The target is a LytTR family transcriptional regulator from Clostridia.

Target sequence: MKIIIEPGDMEEPEVIIRGRSGSEEVRQLLELLGGAGGISQIPLYAEEKEYFFRPEEISYFLTEGGKVSAYLESGVYEAKGRLYELARQLHHRGFIQISKSTVINAAMVAFVEVEFSGNYTAFLKDGKTKLLISRNYMKDFRKYIMEGR

Starting minibinder sequence: GLVLEPIDEVEVDVTRSSPKEEIRDKLIALGKEYVKGNVLISFDVSKPNYYTLELFDYDPKKGRGLGLPLYIEAEFTEEDKLIAKVYKVLKVN

In silico complex, binder last:
Amino acid sequence: MKIIIEPGDMEEPEVIIRGRSGSEEVRQLLELLGGAGGISQIPLYAEEKEYFFRPEEISYFLTEGGKVSAYLESGVYEAKGRLYELARQLHHRGFIQISKSTVINAAMVAFVEVEFSGNYTAFLKDGKTKLLISRNYMKDFRKYIMEGR
Amino acid sequence: GLVLEPIDEVEVDVTRSSPKEEIRDKLIALGKEYVKGNVLISFDVSKPNYYTLELFDYDPKKGRGLGLPLYIEAEFTEEDKLIAKVYKVLKVN
Repeated sequence: MKIIIEPGDMEEPEVIIRGRSGSEEVRQLLELLGGAGGISQIPLYAEEKEYFFRPEEISYFLTEGGKVSAYLESGVYEAKGRLYELARQLHHRGFIQISKSTVINAAMVAFVEVEFSGNYTAFLKDGKTKLLISRNYMKDFRKYIMEGR
Repeated sequence: GLVLEPIDEVEVDVTRSSPKEEIRDKLIALGKEYVKGNVLISFDVSKPNYYTLELFDYDPKKGRGLGLPLYIEAEFTEEDKLIAKVYKVLKVN
């Protein structure tokens, strides 16, 4: 196994595994790096590469045209699986569905605005992103934020 | 239903002609003087000249809320002054 250490100024080290996709050796390395409990990572896809991110790095998931996209500060990636499955898997990590098409990371929300028209809008901490909360989901969202359920 | 305890009353430096965003941002800043740590805010502008805020104590690392410690109710007077009443939330029914 070849190990390369490159100097950089990123906040956390980056690990690149170059090998035959789906090999047992690559899978074993992923298990060693992933560990139990404390560093649970989500596989996401872009440009024929598989990336592993912590849930805290994901702002929201959006489904369009049968594909689920994950939105991160670093870019947009494809997620495998259906939106509701991702919401269920990540519910204990601060993710909740806010519409038929969107699952949000509640940690990324700066505030929610409720207008006279009954529109519910989540304003994200990036100061740029606004996501609609459907009325059918707002009660569950408030309960989740208040009680964690 | 909220069971509320009044803790403060503050005049906010805005008028009815102030942008909604300025009113919101100043009310959020007011609320953050009373709640330290991570908060998620619900800002309600569904009635004219009347605003409410709910400040949720939220732990993003556990993906769960820790409660709703603070509520703010603000209303414009006839003198075009926004008076914000700050409440501690004792219970959520």

All structures and binding outcomes here are predictions from computed models of the complex, not measurements.

The first candidate makes two swaps in the binder, S42I and V45A. Ser42, on strand 2, only grazes target Val112, while Val45, in the following loop, forms a backbone hydrogen bond with target Val114. The pair makes for a better predicted binder and becomes the working design. Ala45 keeps the backbone bond, and Ile42 rests against target Met138 and Arg142. Added hydrophobic contact may explain the gain, though neither swap is tested alone.

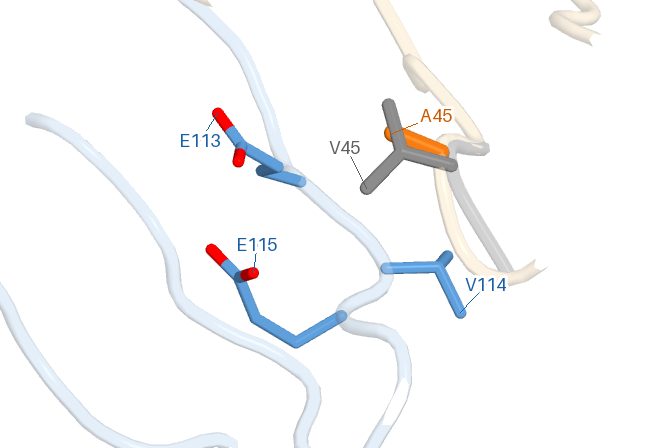
V45A beside target Glu113, Val114 and Glu115, with the old side chain in gray, the new one in orange and target residues in blue. Each close-up shows one of several predicted models, with close polar atoms joined by dashes; only those that persist from model to model count as bonds in the text.

R24K changes a helix 1 arginine that lies against target Phe111 and forms a salt bridge with target Glu113. The binder is predicted to bind worse, and the swap is dropped. Lys24 keeps the salt bridge but loses Phe111, suggesting that arginine's flat guanidinium group offers the ring something that charge alone cannot.

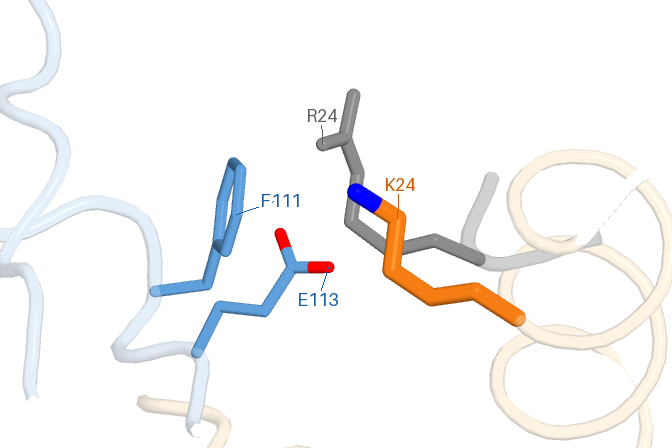
R24K with target Phe111 and Glu113.

The next candidate combines D44V and F56V. Binder Asp44, on strand 2, contacts target Val114, and Phe56, on strand 3, covers target Ile145 and Met146. These swaps leave predicted binding about unchanged and are not kept. Val44 still meets Val114, while the smaller Val56 reaches only Met146. A new backbone hydrogen bond from binder Ala45 to target Phe116 may offset the loss.

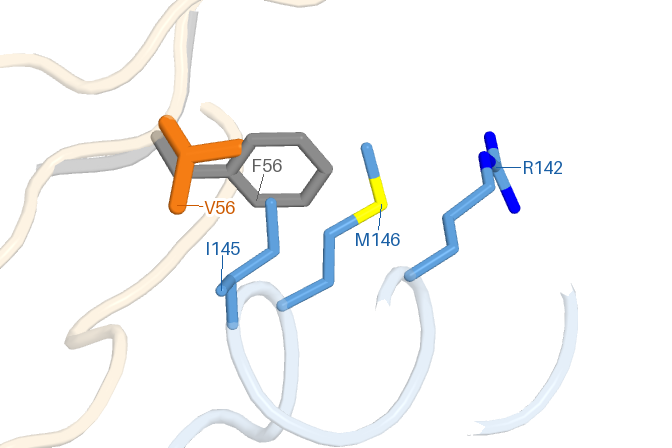
F56V with target Arg142, Ile145 and Met146.

L66K replaces a strand 4 leucine that has no lasting contact with the target. It makes for an essentially unchanged binder in the prediction, so Leu66 stays. Lys66 just brushes target Met146, and binder Gly67 gains a backbone hydrogen bond to that residue. The side chain at 66 is probably too peripheral to matter much.

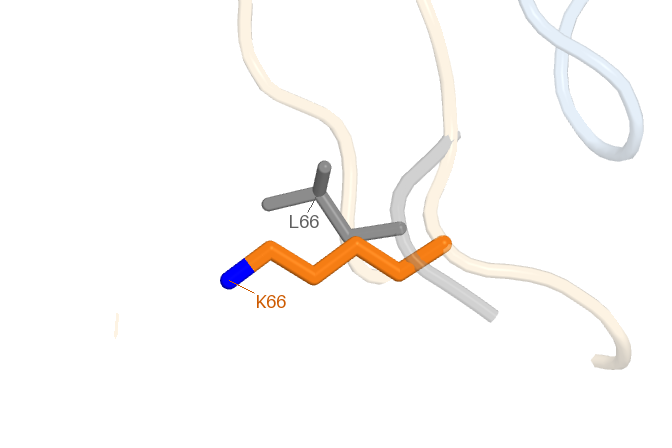
L66K, with no target residue near enough to be drawn.

Also on strand 4, R64K alters an arginine that leans on target Gly148. The binder is expected to bind much as before, and the working design stands. Lys64 makes only glancing contact with target Tyr144, so the arginine's contact seems to contribute little.

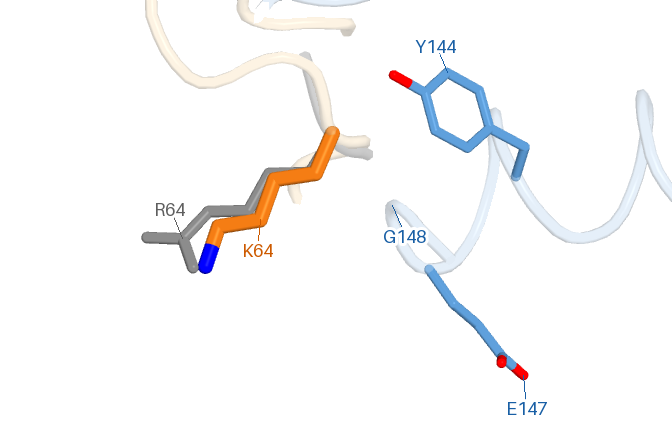
R64K with target Tyr144, Glu147 and Gly148.

F43Y adds a hydroxyl to a strand 2 residue that lies against target Glu113 and forms backbone hydrogen bonds with target Val112 and Val114. The swap strengthens predicted binding and joins the working design. Tyr43 keeps the same partners. Elsewhere, binder Ile42 gains contact with target Ile145, and binder Lys20 loses its salt bridge to Glu113. A more polar ring may suit the neighboring glutamate, but the contacts give no clear explanation.

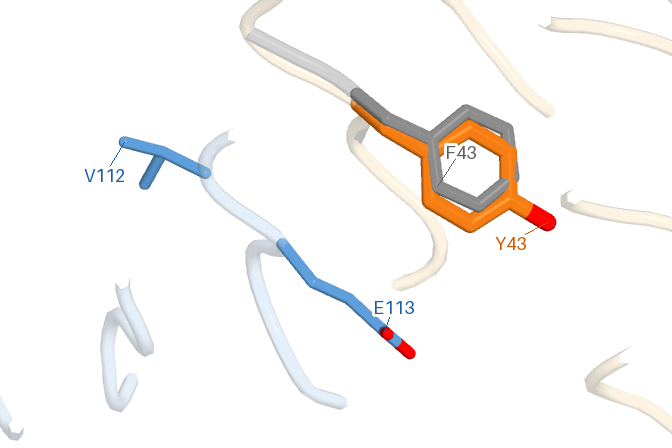
F43Y with target Val112 and Glu113.

T15D and Y43F come together. Binder Thr15 sits in a loop with no consistent target partner, while Tyr43 engages target Val112, Glu113 and Val114. The swaps make for a far worse predicted binder and are discarded. Asp15 finds no partner either, and Phe43 retains the tyrosine's contacts. Binder Lys20 regains its salt bridge to Glu113, but binder Ile28 loses target Phe111. Undoing F43Y probably accounts for some of the drop, although the contacts do not explain its size.

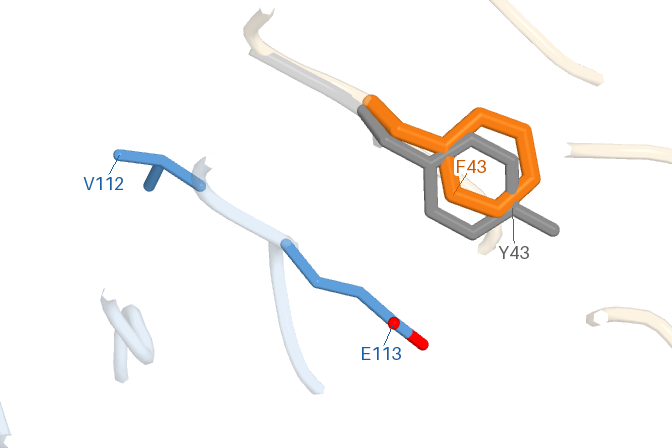
Y43F with target Val112 and Glu113.

Another candidate carries L40K and F56E. Binder Leu40, on strand 2, nestles against target Val109, Phe141 and Ile145, and binder Phe56 against target Ile145 and Met146. This version is predicted to bind far worse and is set aside. It cannot be placed reliably on the target, so its contacts are unknown. A likely cause is the cost of burying charges against a hydrophobic surface.

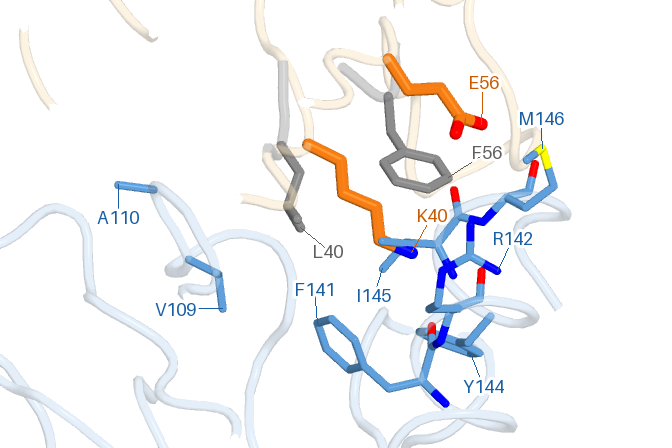
L40K and F56E laid onto the earlier design's pose, with target residues including Val109, Phe141, Ile145 and Met146.

I42R is paired with Y58L. Binder Ile42 touches target Met138, Arg142 and Ile145, while Tyr58, on strand 3, touches target Ala106 and Ala107. The pair greatly weakens predicted binding and is not kept. Arg42 reaches target Val114 and hydrogen-bonds to target Tyr120, but sits close to the positive Arg142. Leu58 only skims Ala106 and Ile145. Binder Leu40 also loses target Phe141, and binder Leu68 and Val92 lose target Met146. Charge repulsion and looser packing may both contribute.

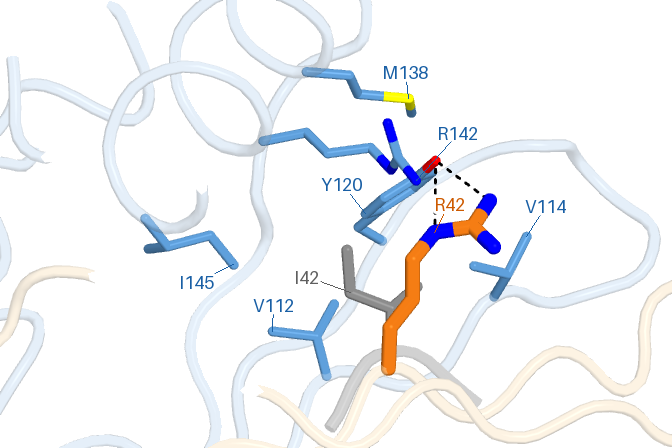
I42R with target residues including Val114, Tyr120, Met138 and Arg142.

G63L and L68N change a strand 4 glycine that lightly touches target Gly94 and Tyr144, and a loop leucine that rests on target Met146. They make for a worse binder in the model, and the working design stands. Leu63 meets target Arg93, but Asn68 has no stable contact. Binder Val92 also loses Met146, and binder Ile42 loses target Ile145. Thinner cover over this hydrophobic patch plausibly outweighs the new contact.

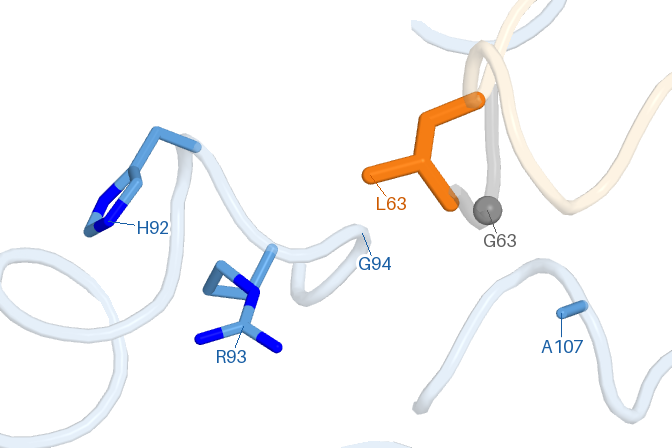
G63L with target His92, Arg93, Gly94 and Ala107.

Next come I42Y and E54Q. Binder Ile42 sits against target Met138, Arg142 and Ile145, and binder Glu54, on strand 3, forms a salt bridge with Arg142. The candidate is expected to bind far worse and is dropped. Tyr42 contacts target Val112, Met138, Phe141 and Arg142, while neutral Gln54 hardly reaches the arginine. Binder Leu40 loses target Val109 and Phe141, and binder Leu68 loses target Met146. The bulky ring may crowd its neighbors, but that cannot be separated from the missing salt bridge.

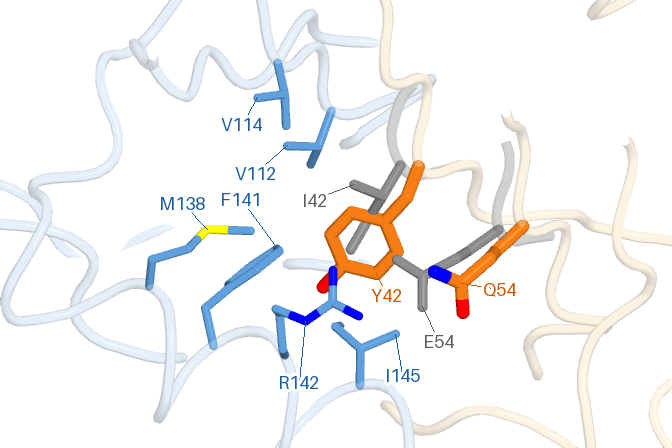
I42Y and E54Q with target residues including Val112, Met138, Phe141 and Arg142.

R64K returns, now in the working design that contains Tyr43, where Arg64 still contacts target Gly148. It leaves predicted binding about the same and is not adopted. Lys64 brushes target Glu147, Gly148 and Arg149, again suggesting that either basic residue serves here.

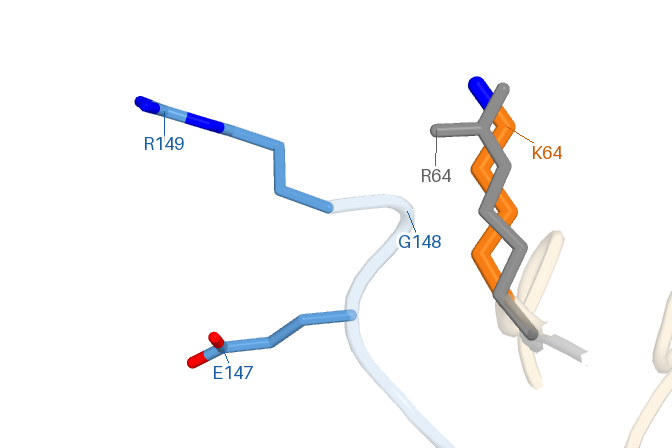
R64K with target Glu147, Gly148 and Arg149.

Y43S is combined with P60I. Binder Tyr43 lies against target Glu113 and bonds through its backbone to target Val112 and Val114, while binder Pro60, in a loop, just reaches target Ala107. The pair makes for a far worse predicted binder and is set aside. Ser43 keeps the backbone bonds but loses Glu113, and Ile60 finds no lasting partner. Binder Ile41 and Tyr58 pick up contacts, but binder Ile28, Leu40 and Ile42 lose target Phe111, Phe141 and Ile145, respectively. The ring at 43 may support the surrounding packing, though P60I could also contribute to the drop.

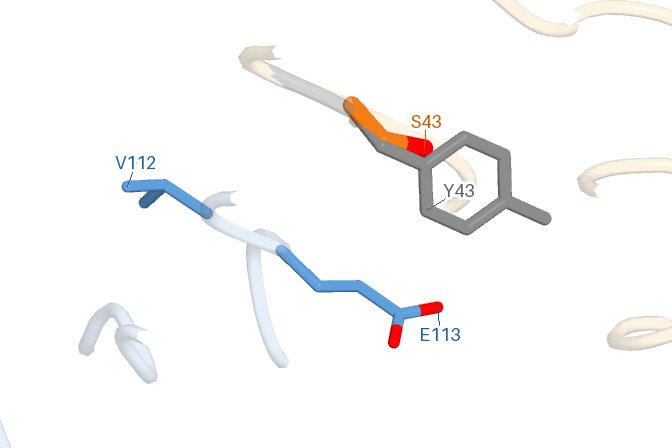
Y43S with target Val112 and Glu113.

D44V now accompanies E54K. Binder Asp44 lies against target Val114, and binder Glu54 pairs with target Arg142. The binder is predicted to bind worse, and neither swap is retained. Val44 keeps its contact, Lys54 has no steady partner, and binder Ile42 loses target Met138. Since D44V is tolerated in an earlier pair, the charge reversal near Arg142 is the likelier cause, though it is not tested alone.

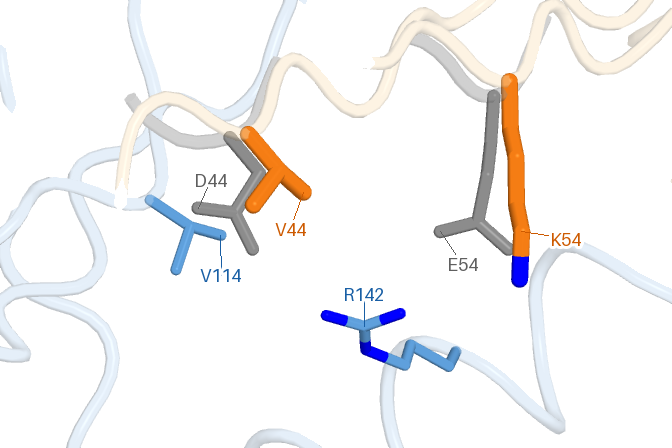
D44V and E54K with target Val114 and Arg142.

L40I comes with D57L. Binder Leu40 rests against target Val109, Phe141 and Ile145, while binder Asp57, on strand 3, has no consistent target partner. The swaps strengthen predicted binding and enter the working design. Ile40 keeps Val109 and Ile145 and trades Phe141 for target Ala106, while Leu57 grazes Ile145. Binder Asn38 gains a hydrogen bond to target Lys125, binder Ile41 a backbone bond to target Ala110, and binder Phe56 contact with target Arg142. A beta-branched isoleucine may help strand 2 pair with the target, but the two swaps' effects cannot be separated.

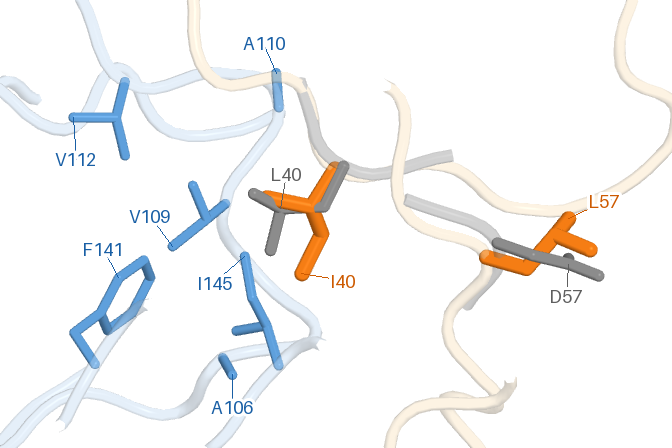
L40I and D57L with target residues including Ala106, Val109, Phe141 and Ile145.

This last candidate is the best overall. It carries L40I, S42I, F43Y, V45A and D57L, has a confidently modeled interface, and is predicted to bind far better than the start.

Final sequence: GLVLEPIDEVEVDVTRSSPKEEIRDKLIALGKEYVKGNVIIIYDASKPNYYTLELFLYDPKKGRGLGLPLYIEAEFTEEDKLIAKVYKVLKVN

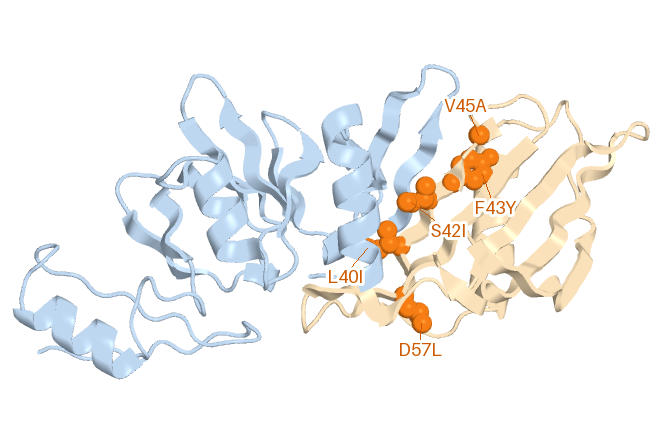
The final complex, with the target in pale blue, the binder in pale orange and side chains that differ from the start as orange spheres.

The predictions favor a binder whose strand 2 and following loop form backbone hydrogen bonds with target Ala110, Val112 and Val114. On that strand they favor aliphatic side chains at 40, against target Ala106, Val109 and Ile145, and at 42, against target Met138 and Arg142, with a tyrosine at 43 beside target Glu113. Aromatic and aliphatic residues at binder 56, 58, 68 and 92 cover the hydrophobic patch around target Ile145 and Met146. Two charged binder residues also appear to matter: Arg24, which pairs with target Glu113 and joins binder Ile28 against target Phe111, and Glu54, which pairs with target Arg142. Binder positions 64 and 66 tolerate lysine.

The predictions disfavor lysine at binder position 24. Judging from paired swaps, they also argue against charges at 40 and 56, arginine or a bulky ring at 42, a small residue at 43, loss of the acid at 54, and a polar residue at 68.